A lone tryptophan sits at one side of a largely helical site on the target, an XRE family transcriptional regulator from Negativicutes. The site combines isoleucines and leucines with several charged residues, and the binder is a helical minibinder of 88 residues.

Target sequence: MEQCQSEREEKKRRQYPSIWSRRLKELRERNNLSQADVAKVLHCSQVAYGMYELGKRKLPIERLIMLAEFYHVSLDSLTGLSRE

Starting design: PSSLEEMVLIAELAESPSEQSRRLDPFLDDITARAFDRLVAALARQGERWDRQARRILRGFRNIRGLFTIAEHASILRFFLRRQAARQ

A model of the two together, with the target as the first chain:
Amino acid sequence: MEQCQSEREEKKRRQYPSIWSRRLKELRERNNLSQADVAKVLHCSQVAYGMYELGKRKLPIERLIMLAEFYHVSLDSLTGLSRE
Amino acid sequence: PSSLEEMVLIAELAESPSEQSRRLDPFLDDITARAFDRLVAALARQGERWDRQARRILRGFRNIRGLFTIAEHASILRFFLRRQAARQ
């Protein structure tokens, strides 16, 4: 019973806030792309891209811009905080 | 490319001390926040020198700039300044 709440607290306490990670995964899946496909767009390894999606590595600003251009969205849309 | 970028990413993880991870707080960093605001606004005011996507990216950055660390503010501003210089 209390284990479910503890698990949610532990997930929220993951090492990195996942502000970009969840949205990155959503956009990739919506476009039916693999992690390897997006890694090719960023000119990085699939492992590196996977780390961005898991929130284990902060996405460099240049890569964030490349994804915004690739998906035709604004930077704030990548956070999920606004529509643009 | 990709392996070099992977090495850079790993090096950045190892070289990112907690102090450079601090987000810009307009209350605590008022002078710095105002300086970044002016630089971002100056870049955005050159809007017709930017293509449409660059203008969209700059506007989006302004909307969420509080989510970025001080180091990230510096990095994105340098990115746009370099891009501006390369166009001239």
């Amino acid at each position: 019973m209390e284990q479910c709440q503890s698990e949610r607290e532990e997930k929220k306490r993951r090492q990195y806030p996942s502000i970009w990670s969840r949205r990155l995964k959503e956009l990739r899946e919506r476009n039916n792309l693999s992690q390897a496909d997006v890694a090719k767009v960023l000119h990085c390894s699939q492992v590196a891209y996977g780390m961005y999606e898991l929130g284990k590595r902060k996405l460099p600003i240049e890569r964030l811009i490349m994804l915004a251009e690739f998906y035709h969205v604004s930077l704030d849309s990548l956070t999920g905080l606004s529509r643009e | 490319p990709s392996s070099l970028e992977e090495m850079v990413l790993i090096a950045e993880l190892a070289e990112s001390p907690s102090e450079q991870s601090r987000r810009l707080d307009p209350f605590l960093d008022d002078i710095t926040a105002r300086a970044f605001d002016r630089l971002v606004a100056a870049l955005a005011r050159q809007g017709e020198r930017w293509d449409r996507q660059a203008r969209r990216i700059l506007r989006g950055f302004r909307n969420i700039r509080g989510l970025f660390t001080i180091a990230e503010h510096a990095s994105i501003l340098r990115f746009f300044l370099r891009r501006q210089a390369a166009r001239q």

All structures and binding effects described here are computed predictions, with no laboratory measurement behind them. Each candidate is made from the working design, the best one so far. At the start, binder helices 4 and 5 and the loop between them form the interface.

The N63G/I76G variant looks, in prediction, like a worse binder than the starting design. Binder Asn63 in helix 4 normally hydrogen-bonds to target Asp76, and binder Ile76 in helix 5 rests against target Ile61 and Ile65. The glycines remove both side chains and may together loosen the helices. No reliable binding mode emerges.

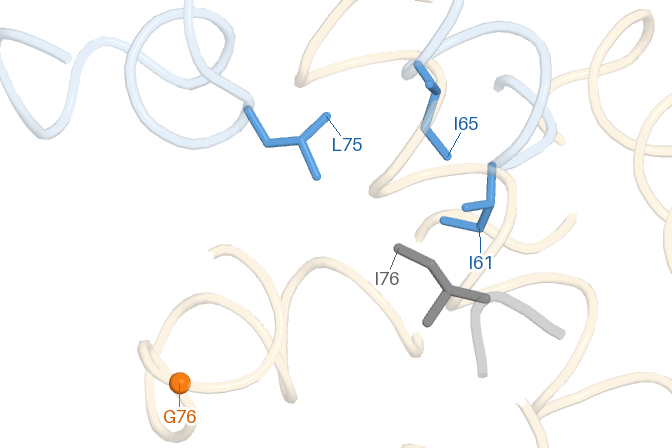
I76G overlaid on the earlier pose near target Ile61, Ile65 and Leu75, with the old side chain gray, the new residue orange and the target blue. Here and below, any dashes link polar atoms that lie close in one sampled model; the discussion ignores those that don't recur across predictions.

R23Y/F68I makes predicted binding weaker. Binder Arg23 in helix 2 has no lasting contact, but Phe68 in the binder's loop nestles against target Trp20, Ile61 and Leu64. Isoleucine may be too small to replace that ring, although the variant cannot be placed with confidence.

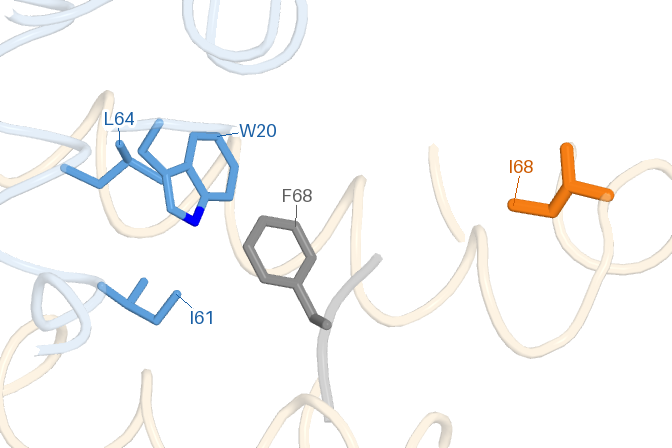
F68I overlaid on the earlier pose, with target Trp20, Ile61 and Leu64.

E6P/F80Y is predicted to disfavor binding to the target. Binder Glu6 in helix 1 has no steady partner, while Phe80 in helix 5 leans on target Ile65. Proline could disturb its helix and tyrosine adds a polar hydroxyl, but the pose is uncertain and their effects cannot be separated.

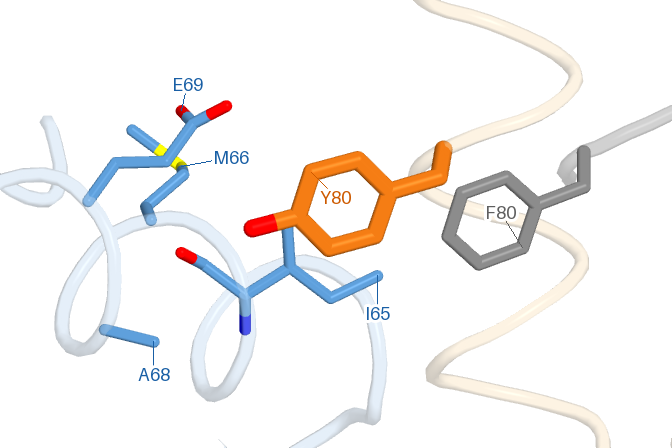
F80Y overlaid on the earlier pose, with target Ile65, Met66, Ala68 and Glu69.

The computed consequence of E5H/I57K is weakened binding. Binder Glu5 in helix 1 holds no regular contact, whereas Ile57 in helix 4 fits among target Ile65, Ala68, Glu69 and Leu75. Burying a charge on this mostly nonpolar patch is a plausible cost, though no dependable pose shows it.

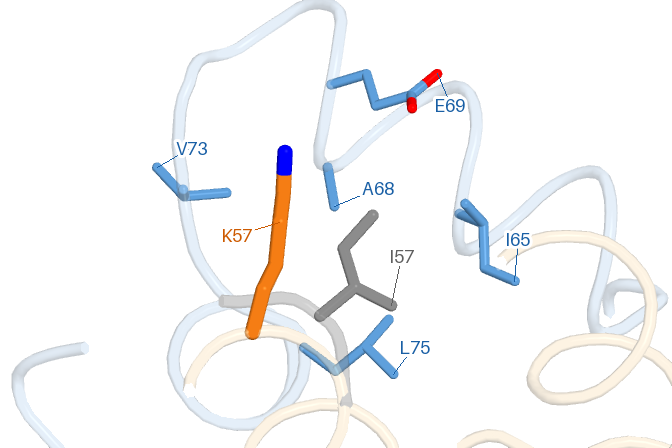
I57K overlaid on the earlier pose, with target Ile65, Ala68, Glu69 and Leu75.

Owing to R23H/N63Y, the modelled complex weakens. Binder Arg23 has no steady contact to lose, while a bulky ring replaces Asn63, the partner of target Asp76. Position 63 may lack room for tyrosine, but the variant's placement is unresolved.

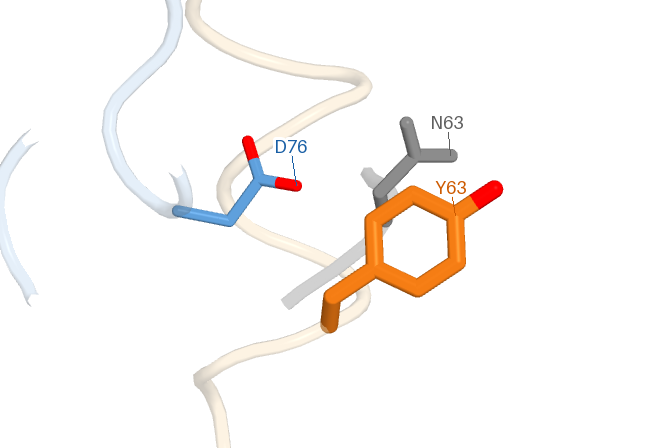
N63Y beside target Asp76.

The V8D/L13K variant is expected to bind less well than the working design. Neither Val8 nor Leu13 in binder helix 1 steadily touches the target, and no clear pose results, so contacts offer no explanation. Charging two hydrophobic positions might unsettle the binder's own fold.

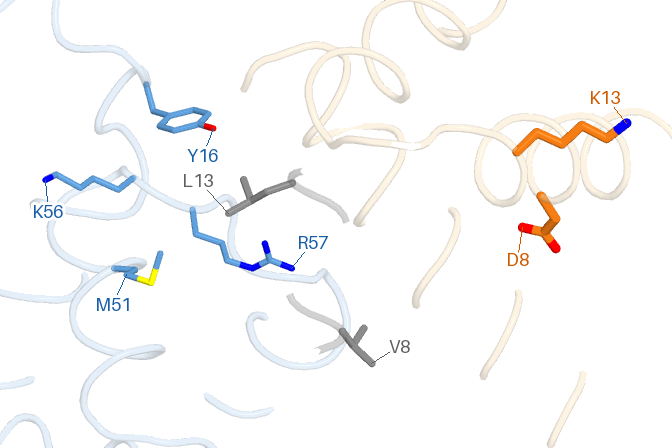
V8D/L13K overlaid on the earlier pose, with target Tyr16, Met51, Lys56 and Arg57.

E5Y/L9E makes computed binding weaker. These helix 1 positions also lack stable target contacts, and the variant docks without confidence. Replacing binder Leu9 with an acid could cost internal packing. The starting sequence remains the working design.

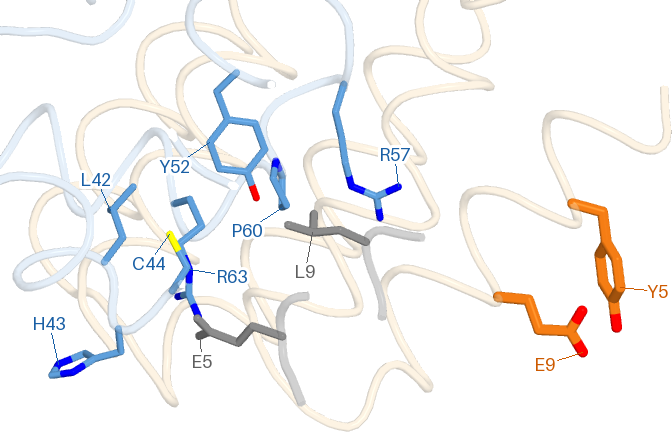
E5Y/L9E overlaid on the earlier pose, with target residues including His43, Tyr52, Arg57 and Arg63.

A35Q/N63G strongly favors predicted binding and becomes the working design. Binder position 35 in helix 3 has no steady contact before or after. Gly63 gives up the hydrogen bond and only grazes target Asp76 and Leu81. The pose shifts: binder Gln53 meets target His72, and binder Arg56 meets target Val73. Meanwhile binder Glu72 loses its salt bridge to target Lys58, and binder Asp51 approaches the similarly charged target Glu69. Removing a side chain may let helix 4 settle better, though neither mutation is tested alone.

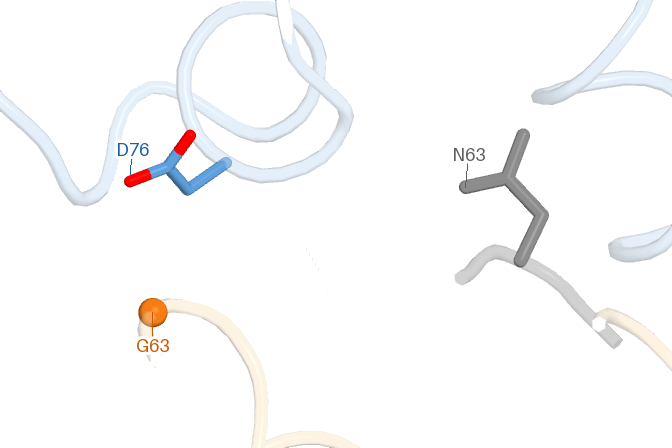
N63G beside target Asp76, with the old binder overlaid on the new pose.

The predicted consequence of D51P/R52E is weakened binding. Proline in the binder's loop removes the like-charge encounter with target Glu69, and position 52 in helix 4 stays without a regular partner. Binder Gln53 moves its hydrogen bonding from the backbone of target Glu69 to those of Ala68 and Val73. These contacts do not readily explain the loss.

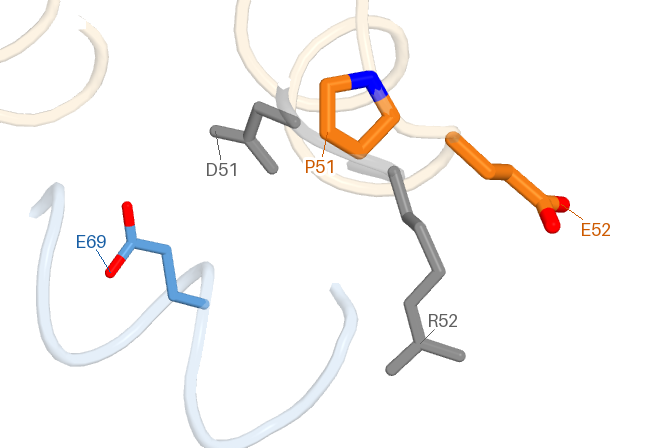
D51P/R52E with target Glu69.

Owing to Q53S/H73A, the modelled complex weakens greatly. Binder Gln53 in helix 4 hydrogen-bonds to target His72 and the backbone of Glu69, whereas the short serine scarcely reaches Glu69. Binder position 73 in helix 5 has no steady contact either way. Binder Phe68 also loses target Leu64, and binder Ser75 loses its hydrogen bond to target Glu62. Lost reach at position 53 may contribute, but so may a disturbed helix 5.

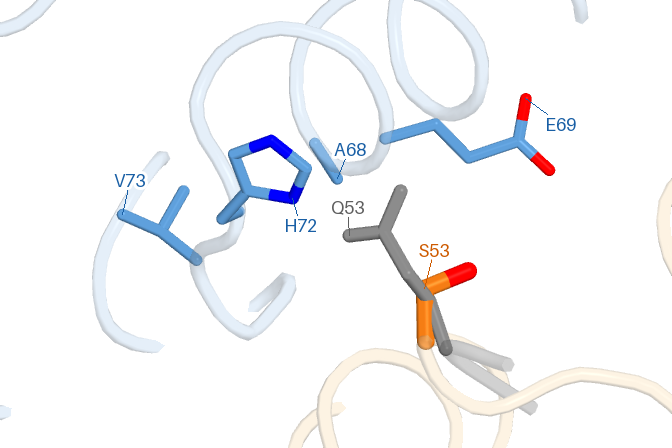
Q53S with target Ala68, Glu69, His72 and Val73.

The Q20L/I76G variant looks like a far better binder in prediction, and both mutations are carried forward. Binder position 20 in helix 2 makes no lasting contact with either side chain. Gly76 only skims target Ile61, Glu62 and Ile65, yet binder Ile64 now reaches target Ile61. Binder Gln53 switches to the backbones of target Ala68 and Val73, and binder Asp51 no longer crowds target Glu69. Less bulk may permit a closer fit. However, the same two glycines fare worse in the starting background, so Leu20, Gln35 or both appear to matter, perhaps through the binder's fold.

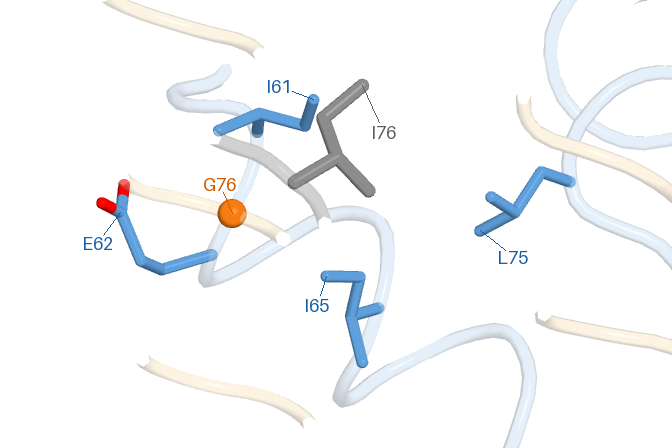
I76G with target Ile61, Glu62, Ile65 and Leu75.

R56P/R83V makes predicted binding weaker. Binder Arg56 in helix 4 hydrogen-bonds to the backbone of target His72 and lies along Val73 and Ser74. Proline merely brushes target Ser74 and Leu75 and may distort the helix. In helix 5, valine removes binder Arg83's salt bridge to target Glu69. Binder Gln53 loses its backbone partners too, and a new hydrogen bond from binder Gln84 to target Glu69 apparently cannot compensate.

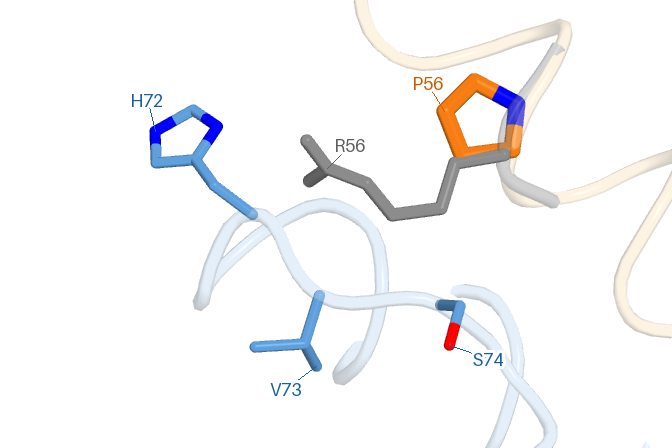
R56P with target His72, Val73 and Ser74.

F68I/F79Y, within the binding region, is computed to disfavor binding. Binder Phe68 spans target Trp20, Lys58, Ile61 and Leu64, of which isoleucine keeps only Ile61. The backbone hydrogen bond from binder Leu67 to target Lys58 also disappears. In helix 5, binder Tyr79 retains phenylalanine's contacts with target Glu62, Ile65 and Met66, making position 68 the likelier cause.

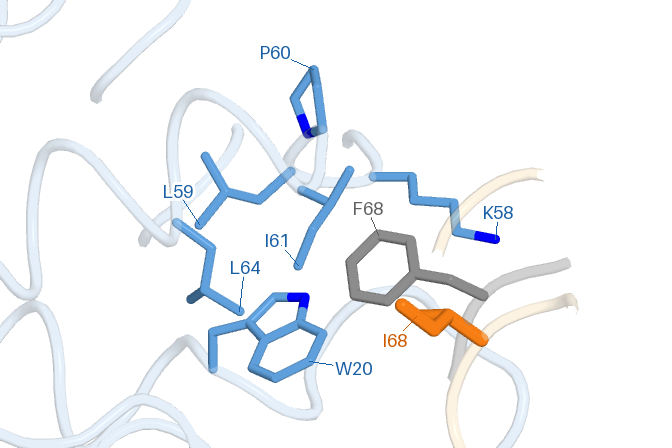
F68I with target Trp20, Lys58, Ile61 and Leu64.

The expected consequence of Q53F/R87L is weakened binding. Binder Phe53 still lies against target His72, but its ring cannot hydrogen-bond to the backbones of Ala68 and Val73, a likely cost. Binder Arg56 also loses target Val73, and Leu87 in helix 5 gives up arginine's faint contact with target Glu69.

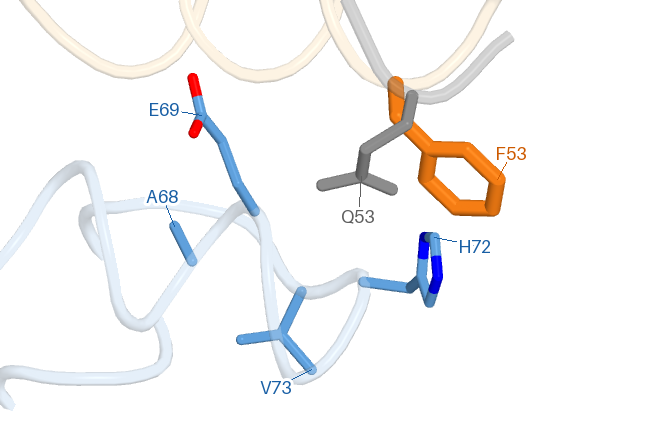
Q53F with target Ala68, Glu69, His72 and Val73.

Owing to F68S/R83N, the predicted complex weakens sharply. Small, polar Ser68 in the binder keeps none of the ring's contacts around target Trp20, and neutral Asn83 hardly reaches target Glu69. Losing a hydrophobic anchor and a salt bridge together probably accounts for the size of the drop.

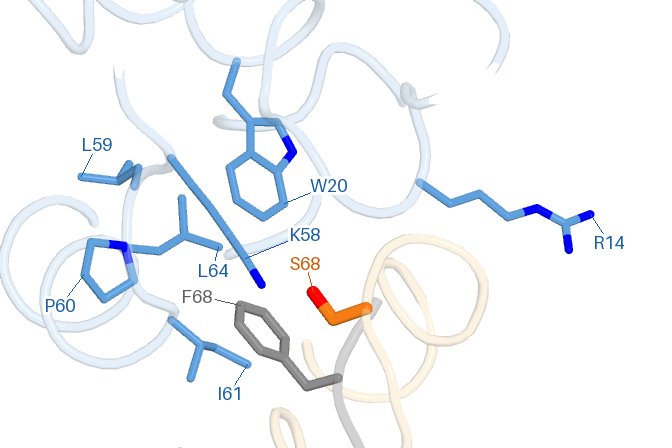
F68S with target Trp20, Lys58, Ile61 and Leu64.

The Q53T/F80Y variant is predicted to bind about as well as the working design, which stays unchanged. Binder Thr53 loses the hydrogen bonds to the target backbone and only grazes target Glu69 and His72. Binder Tyr80, however, settles against target Ile65 and Glu69, where phenylalanine just brushes Ile65, and binder Gln84 gains a hydrogen bond to that same glutamate. Gains on helix 5 may offset losses on helix 4.

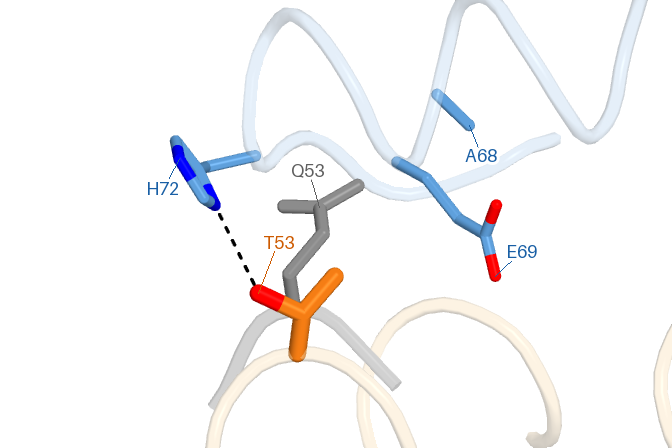
Q53T with target Ala68, Glu69 and His72, the old binder overlaid on the new pose.

The best design carries Q20L/A35Q/N63G/I76G. It has a confidently modelled interface and is predicted to bind far better than the start.

Final design: PSSLEEMVLIAELAESPSELSRRLDPFLDDITARQFDRLVAALARQGERWDRQARRILRGFRGIRGLFTIAEHASGLRFFLRRQAARQ

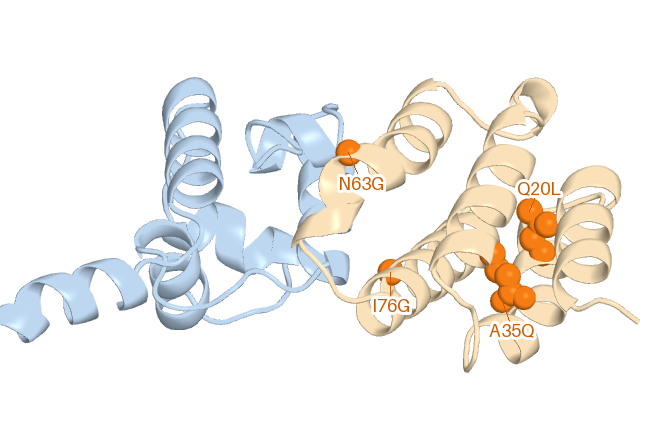
The final complex, with the target pale blue, the binder pale orange and side chains that differ from the start as orange spheres.

The predictions favor a hydrophobic center: binder Ile57, Phe61 and Ile64 together cover target Ile61, Leu64, Ile65 and Leu75, binder Phe79 lies over target Ile65 and Met66, and a large aromatic at binder position 68 reaches target Trp20. Around it, they favor polar side chains, mostly long ones. Binder Gln53 and Arg56 hydrogen-bond to the target backbone and Ser75 to target Glu62, while binder Glu72 and Arg83 pair with target Lys58 and Glu69, respectively.

Glycines at binder positions 63 and 76 are favored together in the company of Leu20 and Gln35. Although every lesson comes from paired mutations, the predictions argue against shrinking binder Phe68, charging Ile57 or the hydrophobic residues of helix 1, placing proline in a helix, and removing the polar contacts of Gln53 or Arg83 without compensation.